# Shaping a minibinder against a Hyphomonadaceae thioredoxin

The binder covers an exposed β-strand edge on thioredoxin from Hyphomonadaceae, along with a neighbouring patch of phenylalanines and leucines bordered by charged loops. It has 73 residues and meets this surface mainly with its second helix and first strand. All structures and binding effects here are a prediction model's presumably reasonable guesses, not measurements.

Target sequence: MSRDEGSFLLDVWAPWCGPCRMMAPSFAEAAKHFDGNLRFFKLNTEAHPEGGAALNVRGIPALLLFQDGSVIDQRSGVMTAPTIIQWVNSLNILKTSA

Starting binder, the first lead: SPSKEVLERFRESLKQFDPREIRQLIKLHEIARRYIEKVGGAVEVDLNGRLKAEAKSVEEVEEYIRVAREVLQ

Co-folded model of the target and the binder:
């Protein structure tokens, strides 16, 4: 896998999941905040509630942070936009911030 | 599901993305393939509103991957 893959954030969610729908505006706001500096993807898992196990998550909504093709951190449960932004910033994954 | 028309629209939309984005999208589709293999059902990959690709089988996901790899060369 190329070291130049960069980073992206993945929101694992499903339409039947109320908490997932609650987080959607926060995810979108965080995506806007990082515009162009961190890619935000969503994976709609319309499958069974236990489908998260296939992705090594305990439940949804789940945010998985990828760097160069590997998950380097993840969180489960509803997060606000400020919390998402603070979490991403704390990992210092973006290239040269200064 | 990806018909010939859906795949051509997907290919065309990929021309607007840089190679890093396309590689990330391939990785995401590989994750989606593993999901369907283990749990079944359908998935939809969404690049922050710029692209959406729904798949209901492993074969459909593999078609998206093939097209994306062709775009990368």
């Amino acid at each position: 896998m190329s070291r130049d893959e960069g980073s992206f954030l993945l929101d694992v969610w499903a339409p039947w999941c109320g908490p997932c729908r609650m987080m959607a505006p926060s995810f979108a706001e965080a995506a806007k905040h990082f515009d162009g500096n961190l890619r935000f993807f969503k994976l709609n898992t319309e499958a069974h509630p236990e489908g998260g196990a296939a992705l090594n998550v305990r439940g949804i909504p789940a945010l998985l942070l990828f760097q160069d093709g590997s998950v380097i951190d993840q969180r489960s449960g509803v997060m606000t936009a400020p919390t998402i932004i603070q979490w991403v910033n704390s990992l210092n994954i973006l290239k040269t911030s200064a | 599901s990806p018909s010939k028309e859906v795949l051509e629209r997907f290919r065309e939309s990929l021309k607007q993305f840089d190679p890093r984005e396309i590689r990330q999208l391939i990785k995401l589709h590989e994750i989606a393939r593993r999901y369907i293999e283990k749990v079944g059902g359908a998935v939809e990959v969404d690049l922050n509103g710029r692209l959406k690709a729904e798949a209901k089988s492993v074969e459909e996901v593999e078609e998206y991957i093939r097209v994306a790899r062709e775009v990368l060369q």

## 1. Position 50

What does R to W at position 50 do?

The design is predicted to bind about as well as the start, which remains the current lead. R50, on the binder's second strand, lies near the like-charged target R39. Tryptophan removes that charge but finds no lasting contact.

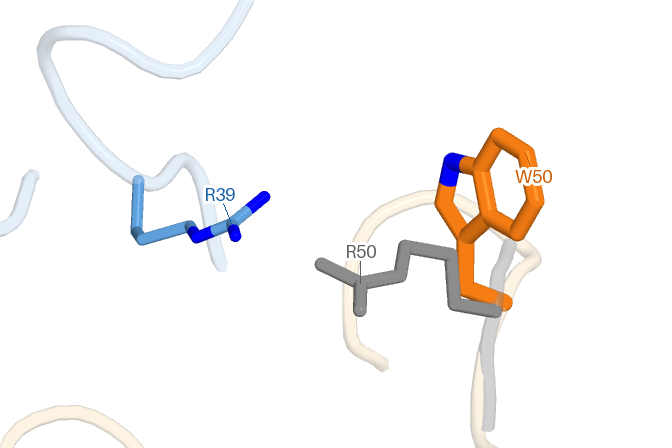
R to W at position 50 beside target R39, with the old side chain gray, the new one orange and the target blue. Here and below, any dashes link polar atoms that lie close in one sampled model; the text goes by what most predictions agree on, which may be fewer bonds.

## 2. Positions 27 and 28

How does K to I at position 27 fare with L to V at position 28?

The pair far outperforms the start in silico and becomes the current lead. On the binder's second helix, K27 touches target F8, whereas I27 also reaches E5 and F66. Binder V28 keeps target L10 and F41 and adds F8. Better hydrophobic coverage is a likely reason, though neither edit can be credited alone.

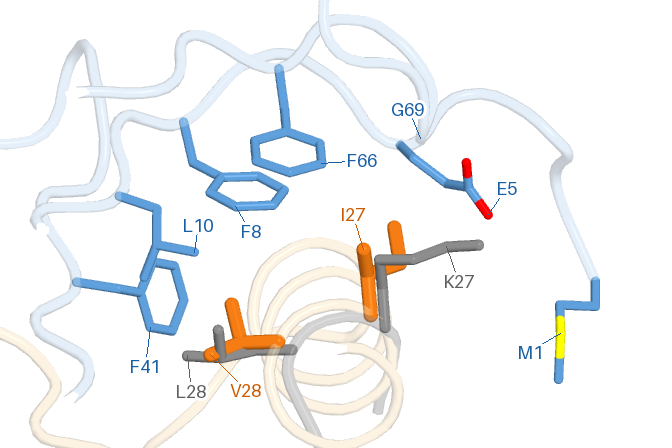
K to I at position 27 and L to V at position 28, with target E5, F8, L10, F41 and F66.

## 3. Position 44

What follows from E to D at position 44?

Predicted binding is worse, so the edit is dropped. Either residue pairs its backbone with target N44, and aspartate also rests against it. Farther along, binder N48 loses its backbone hydrogen bond to target F40, which may weaken the strand pairing.

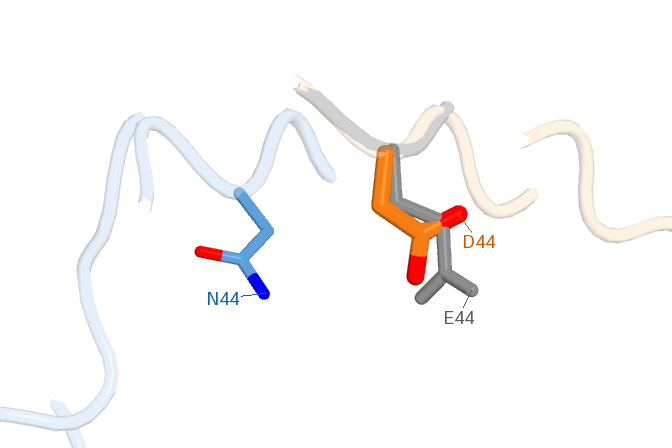
E to D at position 44, with target N44.

## 4. Position 43

How about V to Y at position 43?

This design underperforms the current lead by a wide margin in silico. Both side chains meet target L43, but binder I27 loses target F66 and binder N48 loses target F40. The bulky ring on the first strand may shift the binder's seating.

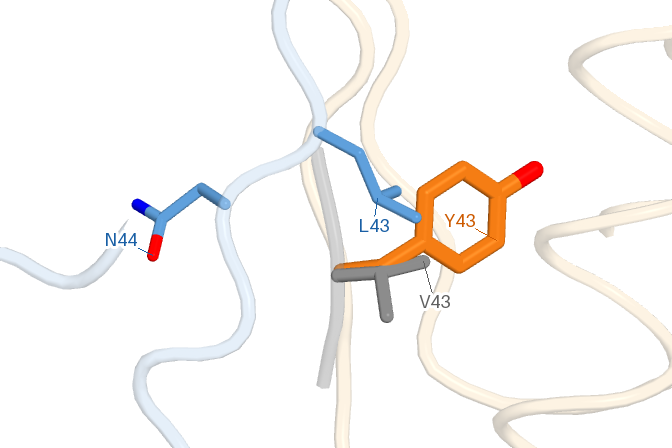
V to Y at position 43, with target L43 and N44.

## 5. Positions 45 and 50

What comes of V to A at position 45 with R to M at position 50?

The design is predicted to bind worse and is set aside. On the first strand, binder V45 grazes target F41, K42 and L43, while alanine falls short of F41. Methionine removes the like charge near target R39 without making a steady contact. Thinner packing could be responsible, but the edits are not separated.

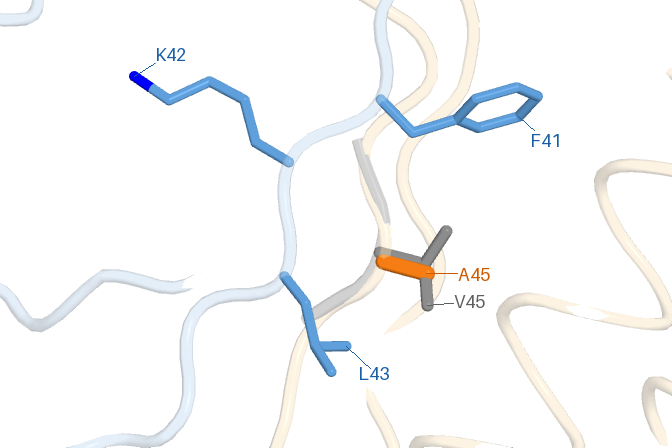
V to A at position 45, with target F41, K42 and L43.

## 6. Position 31

What is the effect of I to S at position 31?

It underperforms in silico, so isoleucine stays. From the helix, binder I31 nestles against target L10, L55 and F66, which the small, polar serine only brushes. The backbone bond to target F40 also goes. This patch appears to need a larger nonpolar partner.

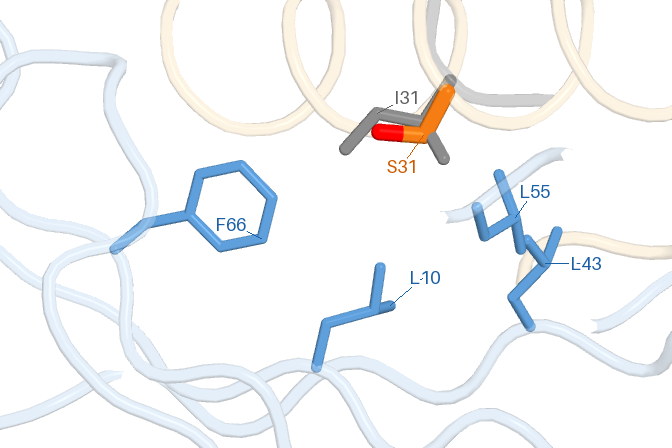
I to S at position 31, with target L10, L43, L55 and F66.

## 7. Positions 39 and 50

Where do V to A at position 39 and R to K at position 50 leave the design?

It ties with the current lead in silico, and neither edit is kept. Alanine loosens the helix's contact with target H48 and G51, and lysine has no steady partner. Binder Y35 gains a hydrogen bond to the backbone of target H48, perhaps compensating.

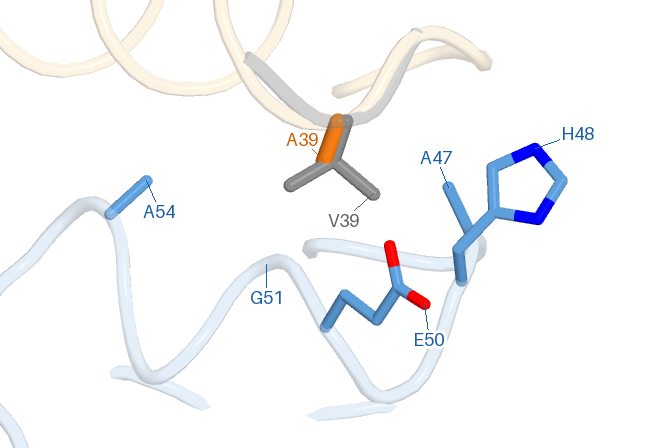
V to A at position 39, with target H48, G51 and their neighbours.

## 8. Position 21

How does E to T at position 21 compare?

The design is predicted to bind better and becomes the current lead. On the helix, binder E21 forms a salt bridge with target R39; threonine stays against that arginine and hydrogen-bonds to it instead. Binder Y35 also gains a bond to the backbone of target T45. A shorter polar residue may let the helix settle more comfortably.

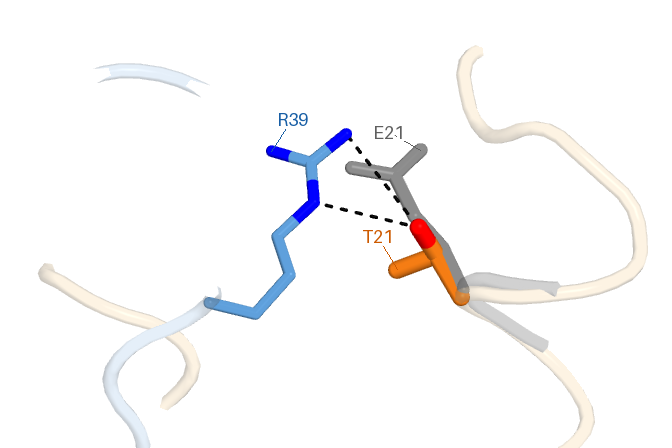
E to T at position 21, with target R39.

## 9. Position 46

What happens with D to E at position 46?

Predicted binding hardly changes, and aspartate stays. This strand position bonds to target K42 through its backbone, which either residue can do. Glutamate adds contact with that lysine, while binder I31 loses target L55.

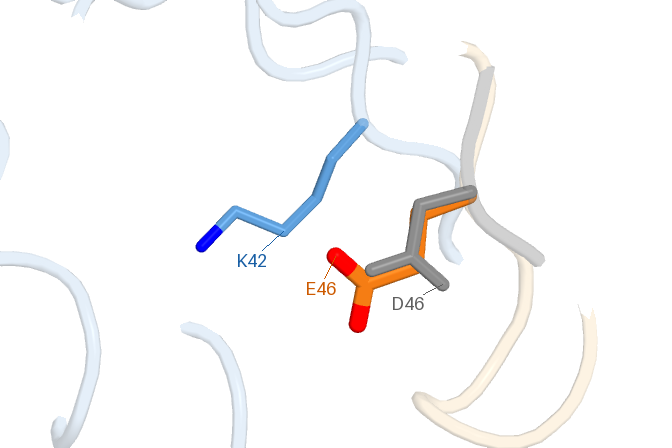
D to E at position 46, with target K42.

## 10. Positions 28 and 42

How do V to W at position 28 and A to Q at position 42 fare together?

They are predicted to make binding far worse and are discarded. Binder V28 sits against target F8 and F41, whereas tryptophan trades F8 for L43. The binder's loop position 42 touches target E46 either way. Links to target F66 and F40 are lost elsewhere. Crowding by tryptophan is plausible, though it is not tested alone.

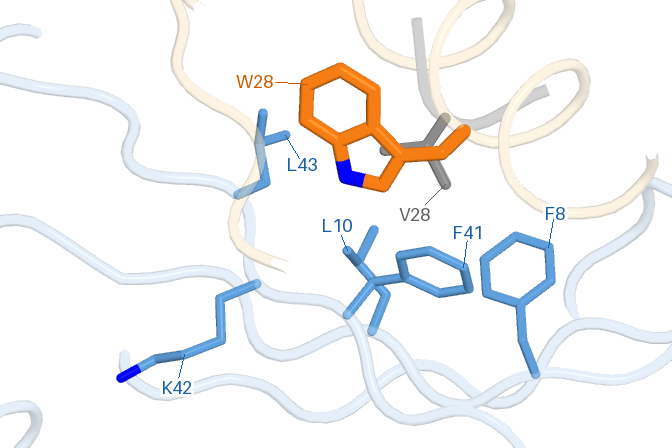
V to W at position 28, with target F8, L10, F41, K42 and L43.

## 11. Position 42

And A to N at position 42?

The design performs about the same in silico, so the current lead stands. Asparagine leans on target E46 as alanine does, while binder Y35 loses its bond to target T45. The loop seems to have room for a modest polar side chain.

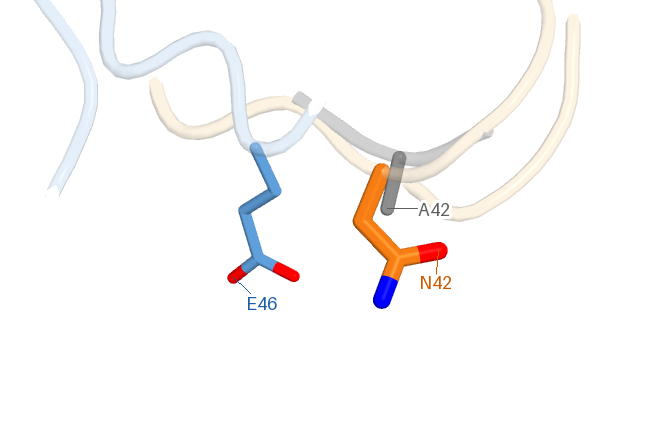
A to N at position 42, with target E46.

## 12. Positions 24 and 34

What do Q to I at position 24 and R to F at position 34 bring?

In silico, these helix edits underperform heavily and are not kept. Binder Q24 hydrogen-bonds to the backbone of target E5 and S7. Isoleucine keeps target F8 and F41 and adds G6, but cannot make those bonds. Position 34 only skims the target with either residue. Binder T21, I27 and I31 also lose contacts, though I31 gains target F8. The missing hydrogen bonds are a likely cause, but this pair cannot establish that.

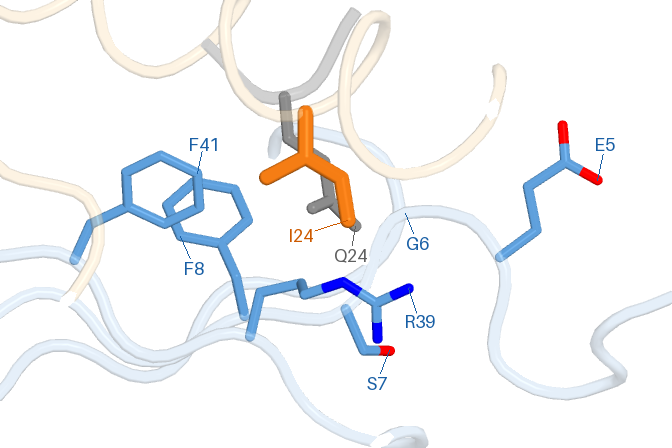
Q to I at position 24, with target E5, G6, S7, F8 and F41.

## 13. Positions 43 and 47

What about V to E at position 43 with L to G at position 47?

The design is predicted to bind far worse, leaving the current lead in place. Binder V43 covers target L43, and binder L47 lies against target R39 and F41. The variant cannot be placed reliably, so its contacts are unknown. A charge beside leucine and a flexible glycine in the strand could each be costly.

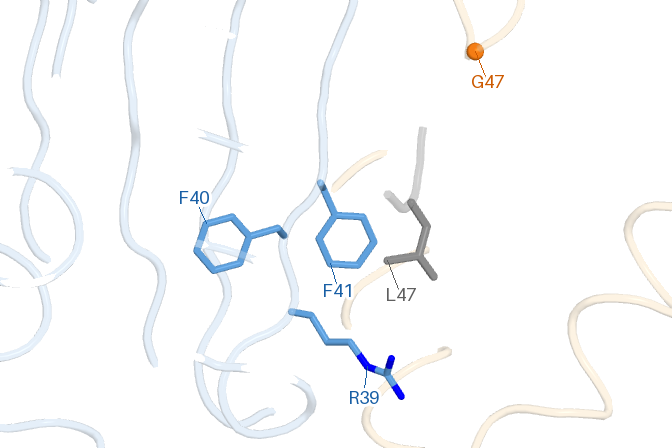
L to G at position 47, laid onto the earlier design's pose, with target R39, F40 and F41.

## 14. Position 25

How does the design respond to L to R at position 25?

It underperforms sharply in silico, and leucine is retained. Binder L25 reaches from the helix to target F41, but with arginine no dependable arrangement emerges. Burying a charge against that ring is probably unfavorable.

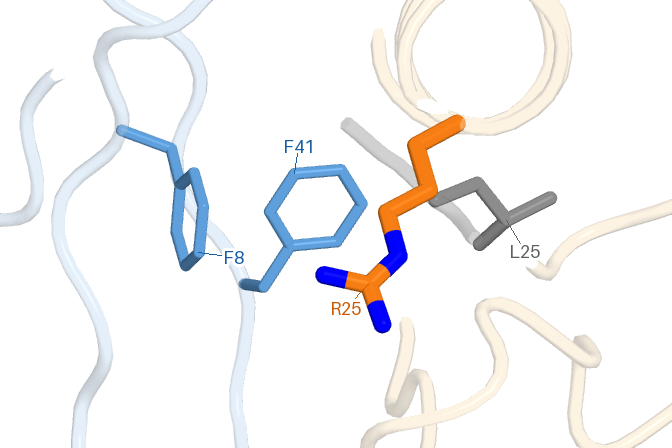
L to R at position 25, with target F8 and F41.

## 15. Position 48

What does N to E at position 48 do?

This design outperforms the current lead in silico and replaces it. The binder's loop keeps its backbone bond to target F40, while glutamate adds a hydrogen bond to that backbone, contact with target R39 and F40, and a salt bridge to R39. Binder F17 also meets that arginine. These gains seem to outweigh binder D18 losing its salt bridge there and binder I31 losing target L55.

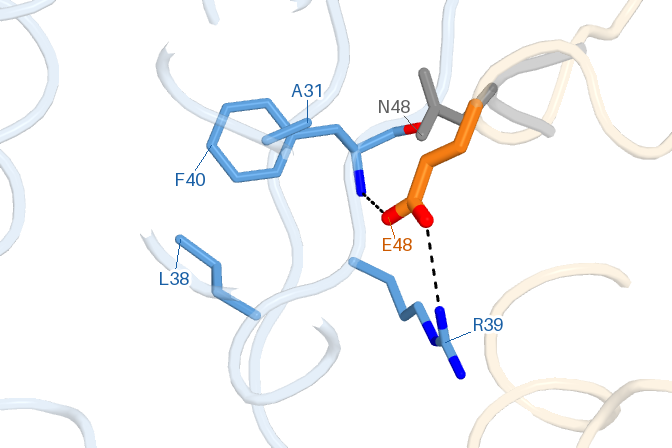
N to E at position 48, with target L38, R39 and F40.

## 16. Position 46

With binder E48 in place, how does D to E at position 46 fare?

Predicted binding is again about level, and the edit is not kept. The backbone bond to target K42 persists, and the added side-chain contact with it brings no evident benefit.

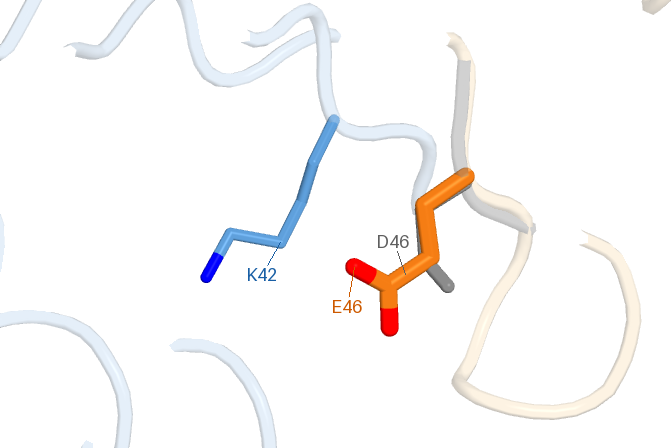
D to E at position 46, with target K42.

## What does this target want from a binder?

The best overall is design 15, predicted to bind far better than the start. It carries T21, I27, V28 and E48.

Final sequence: SPSKEVLERFRESLKQFDPRTIRQLIIVHEIARRYIEKVGGAVEVDLEGRLKAEAKSVEEVEEYIRVAREVLQ

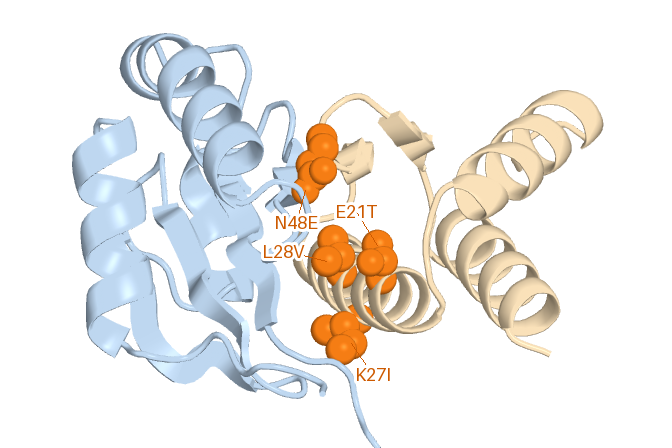
The final complex, with the target pale blue, the binder pale orange and side chains that differ from the start as orange spheres.

The predictions favor aliphatic side chains at binder positions 25, 27, 28 and 31, covering target F8, F41 and F66. Beside them, binder Q24 and Y35 hydrogen-bond to the target's backbone. Target R39 is best served by a short polar threonine at position 21 and a glutamate at 48.

Along the binder's strand, they favor backbone pairing through E44 and D46, with nonpolar V43, V45 and L47, although the evidence for 45 and 47 comes from paired edits. Positions 39, 42, 46 and 50 tolerate some change. The predictions argue against arginine at 25, serine at 31, tyrosine at 43 and aspartate at 44 and, less directly, against tryptophan at 28 or giving up the amide at 24.